Reading a nanobody interface on a bacterial ABC transporter

The target, the ATP-binding protein of a bacterial ABC transporter: MQDIVMHALCKSFGEKSVLRNVSGTLAAGCITGLMAPSGAGKTTLLRILMGLEQADSGRIDGLDGLRLSAVFQEDRLCDQLDGVSNLRLVTPSLSRAEVRNALEAVGLADCIGQPTRELSGGQRRRVAILRGLLADYDLLILDEPFKGLDRETKQLVIEDTQRRCMGKTVLLVTHDPTELDALGVTELLTGLE

The starting nanobody: EVQLVESGGGLVQPGGSLRLSCAASGRPSNRISMGWFRQAPGQEREFVALIGFNGTDTDYSDSAKGRFTISRDNAKNTVYLQMNSLKPEDTGVYFCAAFLIIFGGELYWGQGTQVTVSS

Modelled complex:
Amino acid sequence: MQDIVMHALCKSFGEKSVLRNVSGTLAAGCITGLMAPSGAGKTTLLRILMGLEQADSGRIDGLDGLRLSAVFQEDRLCDQLDGVSNLRLVTPSLSRAEVRNALEAVGLADCIGQPTRELSGGQRRRVAILRGLLADYDLLILDEPFKGLDRETKQLVIEDTQRRCMGKTVLLVTHDPTELDALGVTELLTGLE
Amino acid sequence: EVQLVESGGGLVQPGGSLRLSCAASGRPSNRISMGWFRQAPGQEREFVALIGFNGTDTDYSDSAKGRFTISRDNAKNTVYLQMNSLKPEDTGVYFCAAFLIIFGGELYWGQGTQVTVSS
């Protein structure tokens, strides 16, 4: 796994310049944090990293052939399926028992058999986070993954996330510096301006 | 975008067999899990079968287990549902689904194919 290096990325939409010579590194095997204000081009940068958008100029080294996983602010679960089945959409190599154990680790033991449409917002959020964490990936993008979770639930989920991200290459986007501290993040992406 | 087109539905007597096909097109990815769901009139759409993107991991509803087999041909971007020992309660519209986690967990549906099991 190599570092992912962005070199002078630029992107405009019509006359609106969204990314201006954005450079930075996602260090291999580390969680890299990104704290930037709304409207600073975070969404565009993430879409370029995921291959959903193309930069006007610049390049990214170390990204070719990587398997990507993402957790976005929207949960987007299959409403008819329970949590185990939602996770198995992306974890076909894991047993049902392994997936169930993962759900129990984030406090969902009591609702495993329920269709996700019947879950609370915080319960659905935890299923969505696990779906991203359990996928087979080389790069994981977490876009404000813990937003909306109460303090106790957030702590539980962050502890689980830290364990699952050990040695993984992860980009964490957050507005909450306590999340960076709790995950032990020491690398920051500072080129977004 | 992924587009899904189902085929192979029809009228069959109880105990009979049908093979459904679902062809995927657009921007298919080797990281797409696919599945089959069905919906009887006045009922909610229910899970039938799922196959992972590697083609070997499968999952079935209790009602499908032992009678239905899901498979895929990645060279043709096509998923199949072999349905044996059909019962009147299997009647419904069968929908193909594709699940792309990287696009925020995007779920794509086909238009469906009718299966009618009637004596």
């Amino acid at each position: 796994m190599q570092d992912i290096v962005m070199h002078a990325l630029c992107k405009s939409f019509g006359e609106k310049s969204v990314l201006r010579n954005v450079s930075g590194t996602l260090a291999a095997g580390c969680i890299t944090g990104l704290m930037a204000p709304s409207g600073a081009g975070k969404t565009t940068l993430l879409r370029i990293l995921m291959g959903l958008e193309q930069a006007d100029s610049g390049r990214i080294d170390g990204l070719d052939g990587l398997r990507l996983s993402a957790v976005f602010q929207e949960d987007r679960l299959c409403d008819q399926l329970d949590g185990v089945s939602n996770l198995r959409l992306v974890t076909p190599s894991l047993s049902r028992a392994e997936v169930r154990n993962a759900l129990e680790a984030v406090g969902l033991a009591d609702c495993i058999g329920q269709p996700t449409r019947e879950l609370s917002g915080g319960q659905r959020r935890r299923v969505a986070i696990l779906r991203g964490l359990l996928a087979d990936y080389d790069l994981l993008i977490l876009d404000e993954p813990f937003k909306g979770l109460d303090r106790e639930t957030k702590q539980l989920v962050i502890e689980d996330t830290q364990r699952r991200c050990m040695g993984k290459t992860v980009l964490l986007v957050t507005h909450d510096p306590t999340e960076l501290d709790a995950l032990g993040v020491t690398e920051l992406l500072t080129g977004l301006e | 975008e992924v587009q899904l087109v189902e085929s192979g539905g029809g009228l069959v007597q109880p105990g009979g067999s049908l093979r459904l096909s679902c062809a995927a097109s657009g921007r298919p990815s080797n990281r797409i899990s696919m599945g089959w769901f069905r919906q009887a009139p006045g009922q909610e759409r229910e899970f039938v079968a799922l196959i992972g993107f590697n083609g070997t991991d499968t999952d079935y509803s209790d009602s499908a287990k032992g009678r239905f087999t899901i498979s895929r041909d990645n060279a043709k971007n096509t998923v199949y549902l072999q349905m044996n020992s059909l019962k009147p309660e299997d009647t419904g519209v069968y929908f193909c689904a594709a699940f792309l986690i990287i696009f925020g967990g995007e779920l794509y549906w086909g238009q469906g194919t009718q299966v009618t099991v009637s004596s």

The target site includes a helical surface bearing Leu89 and Val90, nearby Leu81 and Pro92, and a patch formed by Met50, Leu52, Leu68 and Phe72. Target arginines 76, 88, 96, 117 and 131 add positive charge. Numbering is sequential along each chain, without an antibody scheme, and all mutations are in the binder. Structures and binding effects here are model predictions, so experiments might show something different.

How does Arg31Tyr/Phe53Ile/Asp57Leu/Gly104Gln compare with the start? In CDR1, Arg31 hydrogen-bonds to the target's Asp136 backbone and lies near its like-charged Arg67. In CDR2, Phe53 and Asp57 rest on target Pro92, while CDR3's Gly104 grazes target Phe72 and Arg76.

Prediction: This design is expected to be a weaker binder. It has no reliable modelled pose, so the cause is unclear.

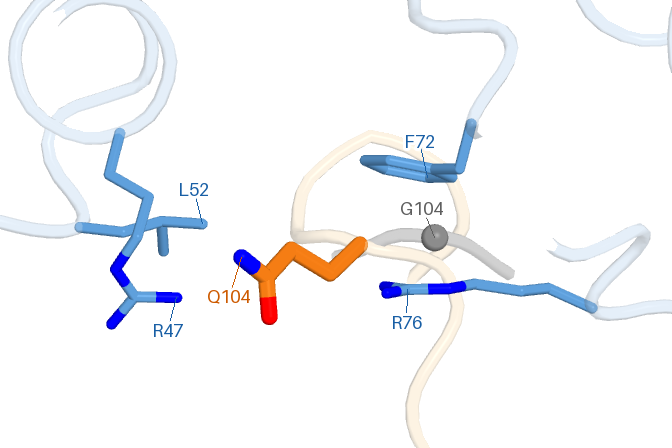
Gly104Gln near target Leu52, Phe72 and Arg76, with old side chains gray, new ones orange and target residues blue. In every panel, a dashed line is a polar contact in that particular model; the text goes by what most predictions agree on, which may be fewer bonds.

What follows from Asp57Asn/Phe99Lys/Gly104Ala/Glu106Lys, also made on the start? Asp57 and Phe99 contact target Pro92 and Leu89 respectively, Gly104 barely reaches the target, and Glu106 forms a salt bridge with target Arg76.

Prediction: The combination is predicted to be highly damaging, and its placement is uncertain. Removing two acids and adding two lysines plausibly clashes with this arginine-rich site.

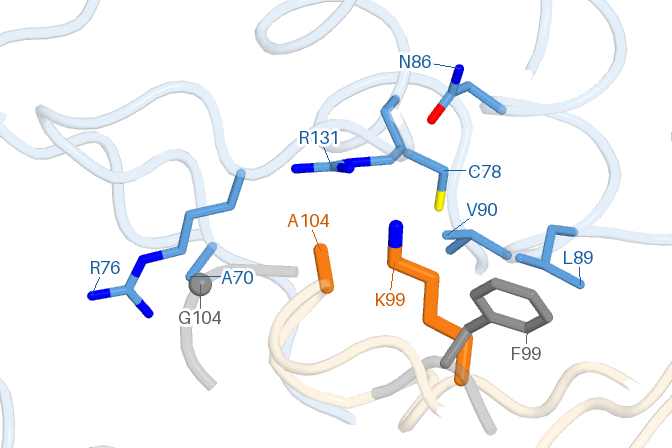
Phe99Lys/Gly104Ala with target Arg76, Leu89 and Arg131.

What does Ile102Gly do alone? This CDR3 isoleucine packs against target Leu68.

Prediction: The mutation is predicted to be advantageous and gives the new running best. Gly102 only brushes the target, but Arg31 gains a hydrogen bond to the target's Leu68 backbone, and the Phe103 backbone gains one to target Arg76. Removing a branched side chain may let the loop settle.

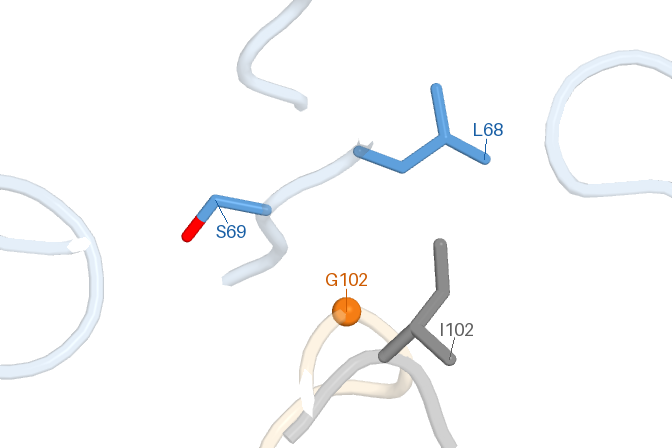
Ile102Gly beside target Leu68 and Ser69.

How does Phe103Tyr/Gly104Lys fare on that design? Phe103 lies against target Leu52, and Gly104 skims target Arg76 and Arg131.

Prediction: A much weaker binder is expected, with no dependable pose. A hydroxyl on a greasy patch or a lysine near arginines could be responsible.

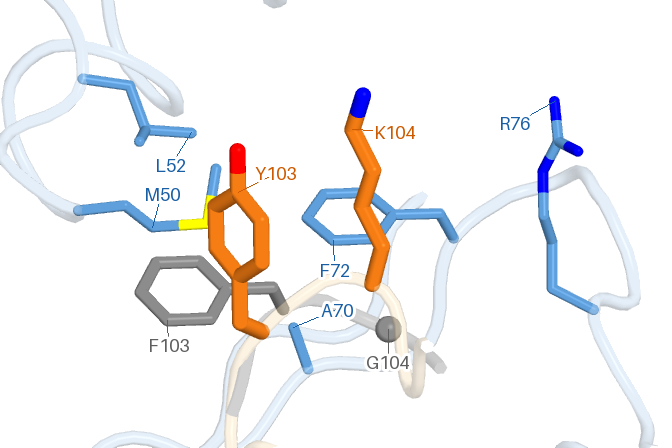
Phe103Tyr/Gly104Lys near target Leu52, Phe72 and Arg76.

What about Arg31Trp/Asp57Glu? Arg31 contacts target Arg67 and hydrogen-bonds to the backbone of target Leu68 and Asp136. Asp57 sits on target Pro92.

Prediction: The pair is predicted to be very damaging. Tryptophan probably cannot reproduce those hydrogen bonds, but without a trustworthy pose neither mutation can be singled out.

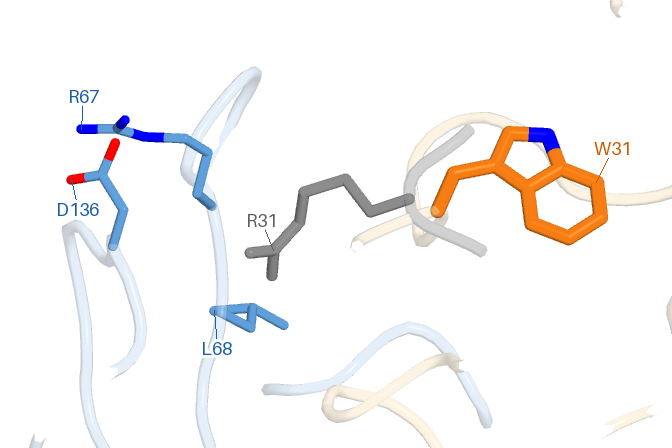
Arg31Trp near target Arg67, Leu68 and Asp136.

What is the effect of Arg31His/Asp59Glu? Arg31 makes the same two hydrogen bonds, and CDR2's Asp59 pairs with target Arg96.

Prediction: This design is expected to be a far weaker binder. Glu59 bridges target Arg88 and Arg96, but His31 retains only the Arg67 contact, and framework Phe37 leaves target Cys78, Gln80 and Leu81. The added charge pairing apparently cannot offset these losses.

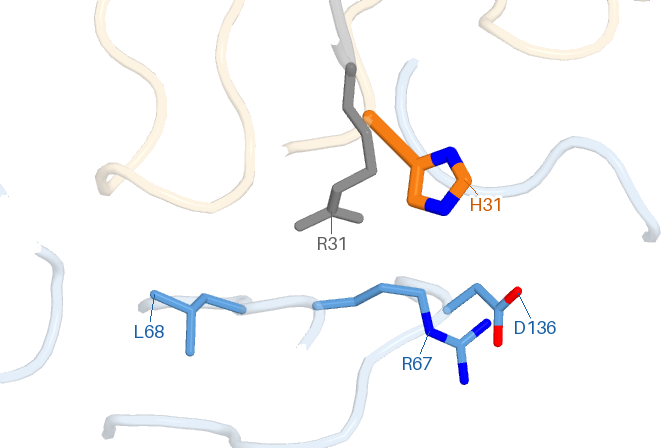
Arg31His near target Arg67, Leu68 and Asp136.

How does Gly104Thr perform alone? The glycine lightly touches target Ala70, Phe72, Asp75, Arg76 and Arg131.

Prediction: Here threonine is predicted to be strongly damaging. It makes only glancing contacts, and Phe37 loses target Cys78. These small shifts do not explain so large an effect.

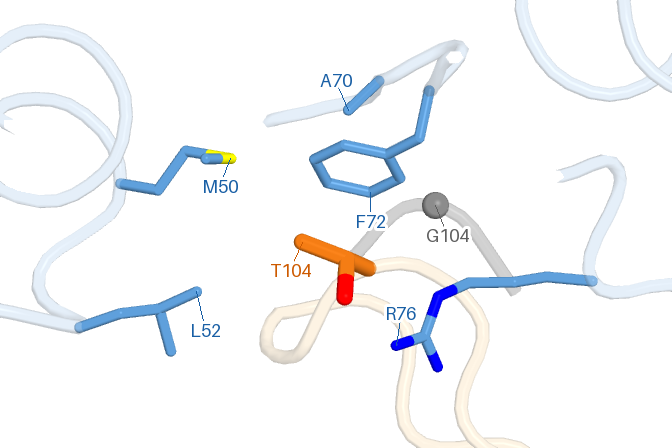
Gly104Thr near target Leu52, Phe72 and Arg76.

What happens with Phe99Leu/Ile101Val in CDR3? Phe99 packs against target Leu89, Val90 and Arg131, and Ile101 against target Val90.

Prediction: The pair is predicted to be tolerated, leaving the running best unchanged. Leu99 keeps Leu89, Val101 keeps Val90, and Phe103 gains target Met50. Smaller hydrophobic side chains seem sufficient here.

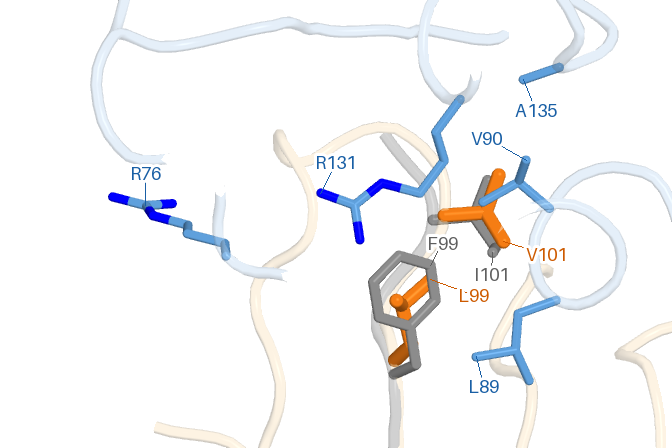
Phe99Leu/Ile101Val with target Leu89, Val90 and Arg131.

Where does Ile32Asn/Gly52Tyr/Ile101Val/Gly105Leu lead? Ile32 and Gly52 have no lasting target contact, Ile101 touches target Val90, and Gly105 grazes target Arg76 and Arg131.

Prediction: A much stronger binder is expected, and all four mutations carry forward. Tyr52 hydrogen-bonds to target Ser85 and lies against Arg88, Leu89 and Pro92. Leu105 covers target Leu89 and Val90, Val101 keeps Val90, and Asn32 makes no steady contact. Burying more of the helical surface probably outweighs the hydrogen bonds that Arg31 and Ser33 lose.

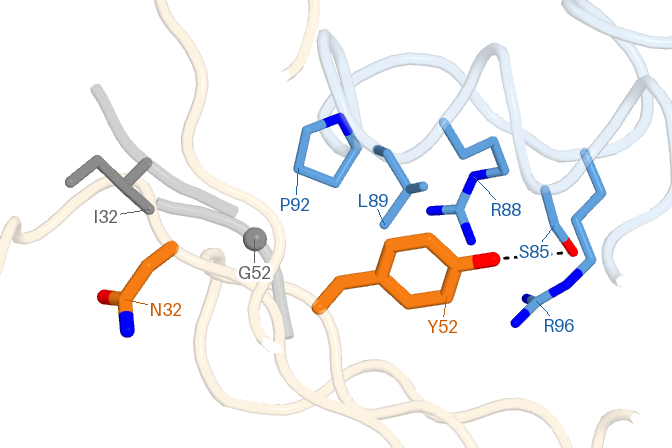
Gly52Tyr/Ile32Asn with target Ser85, Arg88, Leu89 and Pro92.

How does Asp57Asn/Leu105Arg alter this running best? Asp57 now forms a salt bridge with target Arg88, and Leu105 covers target Leu89 and Val90.

Prediction: The changes are predicted to be severely damaging. Asn57 trades its salt bridge for a hydrogen bond to the target's Pro92 backbone, although Asp59 picks up Arg88. Arg105 lies against target Arg131, probably replacing hydrophobic packing with repulsion.

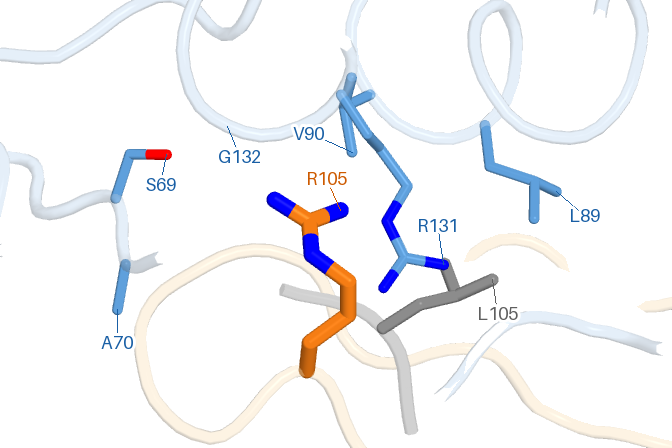
Leu105Arg among target Leu89, Val90 and Arg131.

What does Tyr52Asn do? The tyrosine touches target Ser85, Arg88, Leu89 and Pro92.

Prediction: The result is expected to be a far weaker binder. Asn52 holds no steady contact, and neighbouring Phe53, Asn54 and Thr58 lose contacts too. This single mutation suggests that the large ring anchors CDR2.

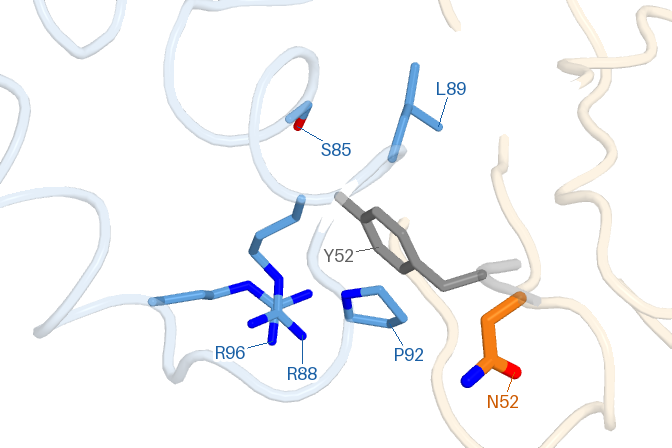
Tyr52Asn facing target Ser85, Arg88, Leu89 and Pro92.

And Tyr52Val/Phe103Leu? Tyr52 rests on the same helical surface, while Phe103 contacts target Met50, Leu52, Leu68 and Phe72.

Prediction: A weaker binder is expected. Val52 only grazes target Arg88 and Pro92, and Leu103 keeps its partners except Phe72. Both are hydrophobic, but valine in particular seems too short.

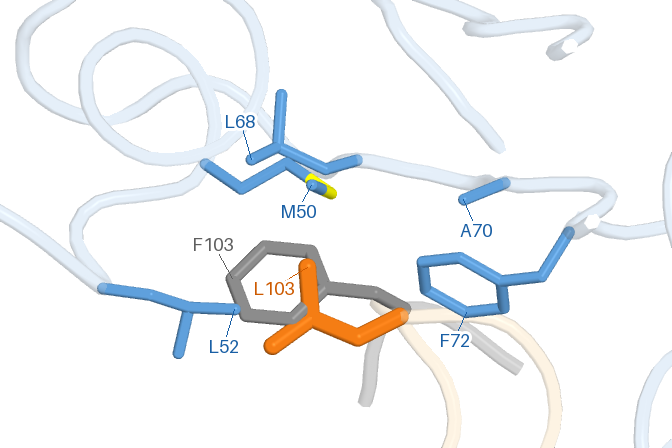
Phe103Leu with target Met50, Leu52, Leu68 and Phe72.

How does Leu50Asp/Asn54Arg/Gly102Ser/Phe103Tyr compare? In CDR2, Leu50 touches target Leu89 and Asn54 touches target Pro92. Gly102 skims target Leu68, and Phe103 occupies the patch around it.

Prediction: This set is predicted to be highly damaging and yields no credible pose. Burying an acid against Leu89 is one plausible cause among several.

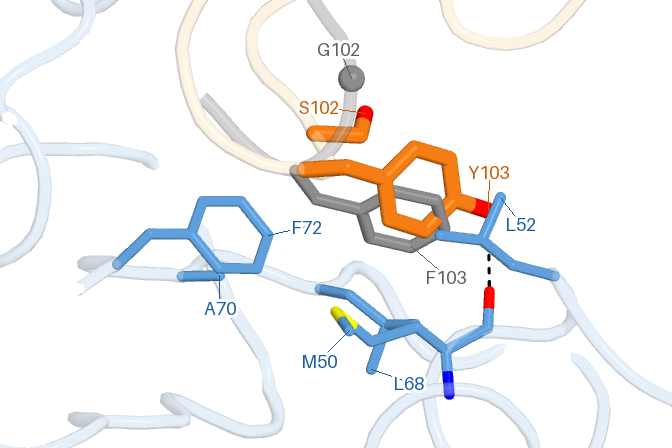
Phe103Tyr/Gly102Ser near target Met50, Leu52 and Leu68.

What comes of Arg31Thr/Leu50Lys/Asn54Gly/Leu105Ile? Arg31 now barely reaches target Val90. Leu50 contacts target Leu89, Asn54 target Pro92, and Leu105 both Leu89 and Val90.

Prediction: The design is expected to be a much weaker binder, and its pose is unresolved. Charge at position 50 is again a suspect, though it is never tested alone.

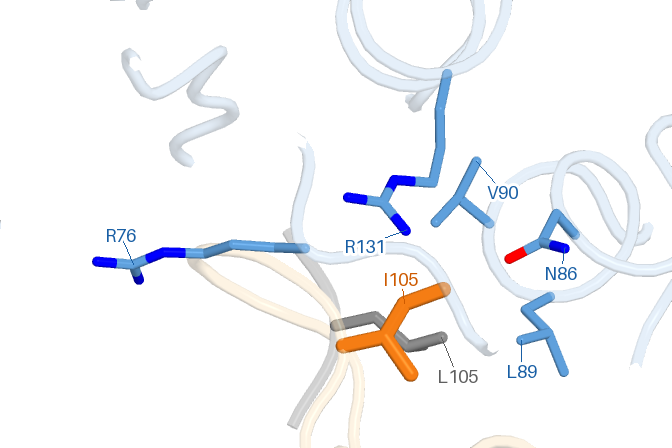
Leu105Ile near target Leu89, Val90 and Arg131.

What results from Gly102Arg/Gly104Thr? Gly102 brushes target Leu68, and Gly104 now brushes target Ala70 and Val90.

Prediction: The pair is predicted to be advantageous and becomes the running best. Thr104 packs against target Phe72 and hydrogen-bonds to Arg131, while Arg102 makes only light contact. Phe103 gives up Phe72 but gains a backbone hydrogen bond with target Ala70. Since Gly104Thr was predicted to be damaging earlier, its value probably depends on the surrounding loop.

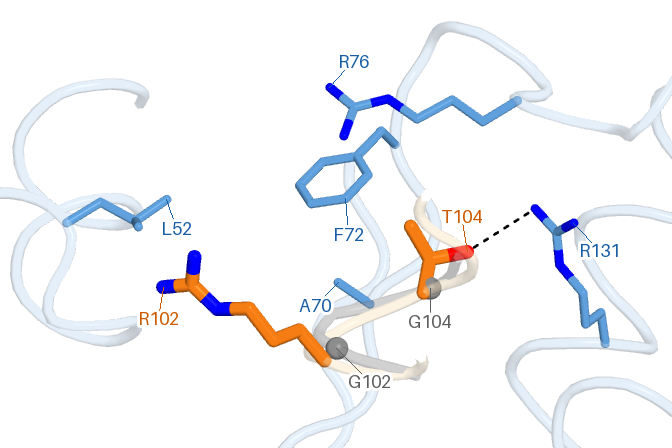
Gly104Thr/Gly102Arg with target Leu52, Phe72 and Arg131.

That design is the best overall. It carries Ile32Asn/Gly52Tyr/Ile101Val/Ile102Arg/Gly104Thr/Gly105Leu, has a confidently modelled interface and is expected to be a much stronger binder than the start.

Its sequence: EVQLVESGGGLVQPGGSLRLSCAASGRPSNRNSMGWFRQAPGQEREFVALIYFNGTDTDYSDSAKGRFTISRDNAKNTVYLQMNSLKPEDTGVYFCAAFLVRFTLELYWGQGTQVTVSS

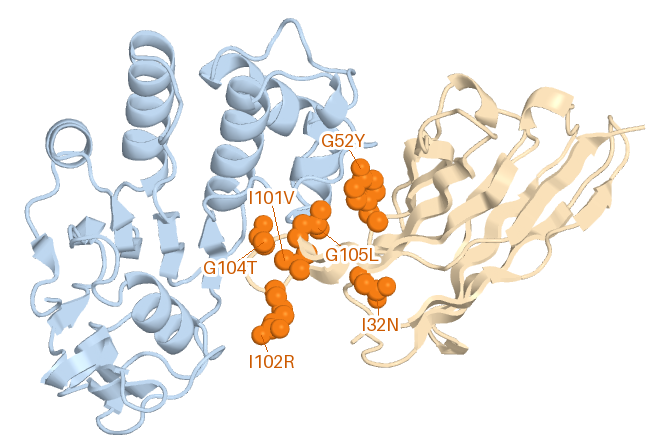
The final complex, with the target pale blue, the binder pale orange and side chains differing from the start as orange spheres.

For this target, the predictions favor hydrophobic cover over its Leu89, Val90 and Pro92, supplied by binder Leu50, Tyr52, Phe53, Phe99, Val101 and Leu105. The case for a large aromatic residue at 52 is clearest, while 99 and 101 tolerate somewhat smaller hydrophobic side chains. Binder Phe103 fills the target's Met50, Leu52 and Leu68 patch, and framework Phe37 and Phe47 cover target Leu81. Acids at binder positions 44, 57 and 59 pair with target arginines. Position 102 needs little direct packing, and threonine suits 104 only in context.

The predictions disfavor shrinking Tyr52. More tentatively, because these mutations come in groups, they disfavor charge at binder positions 50, 99 and 105, tyrosine at 103, and removing acids that face the target's arginines.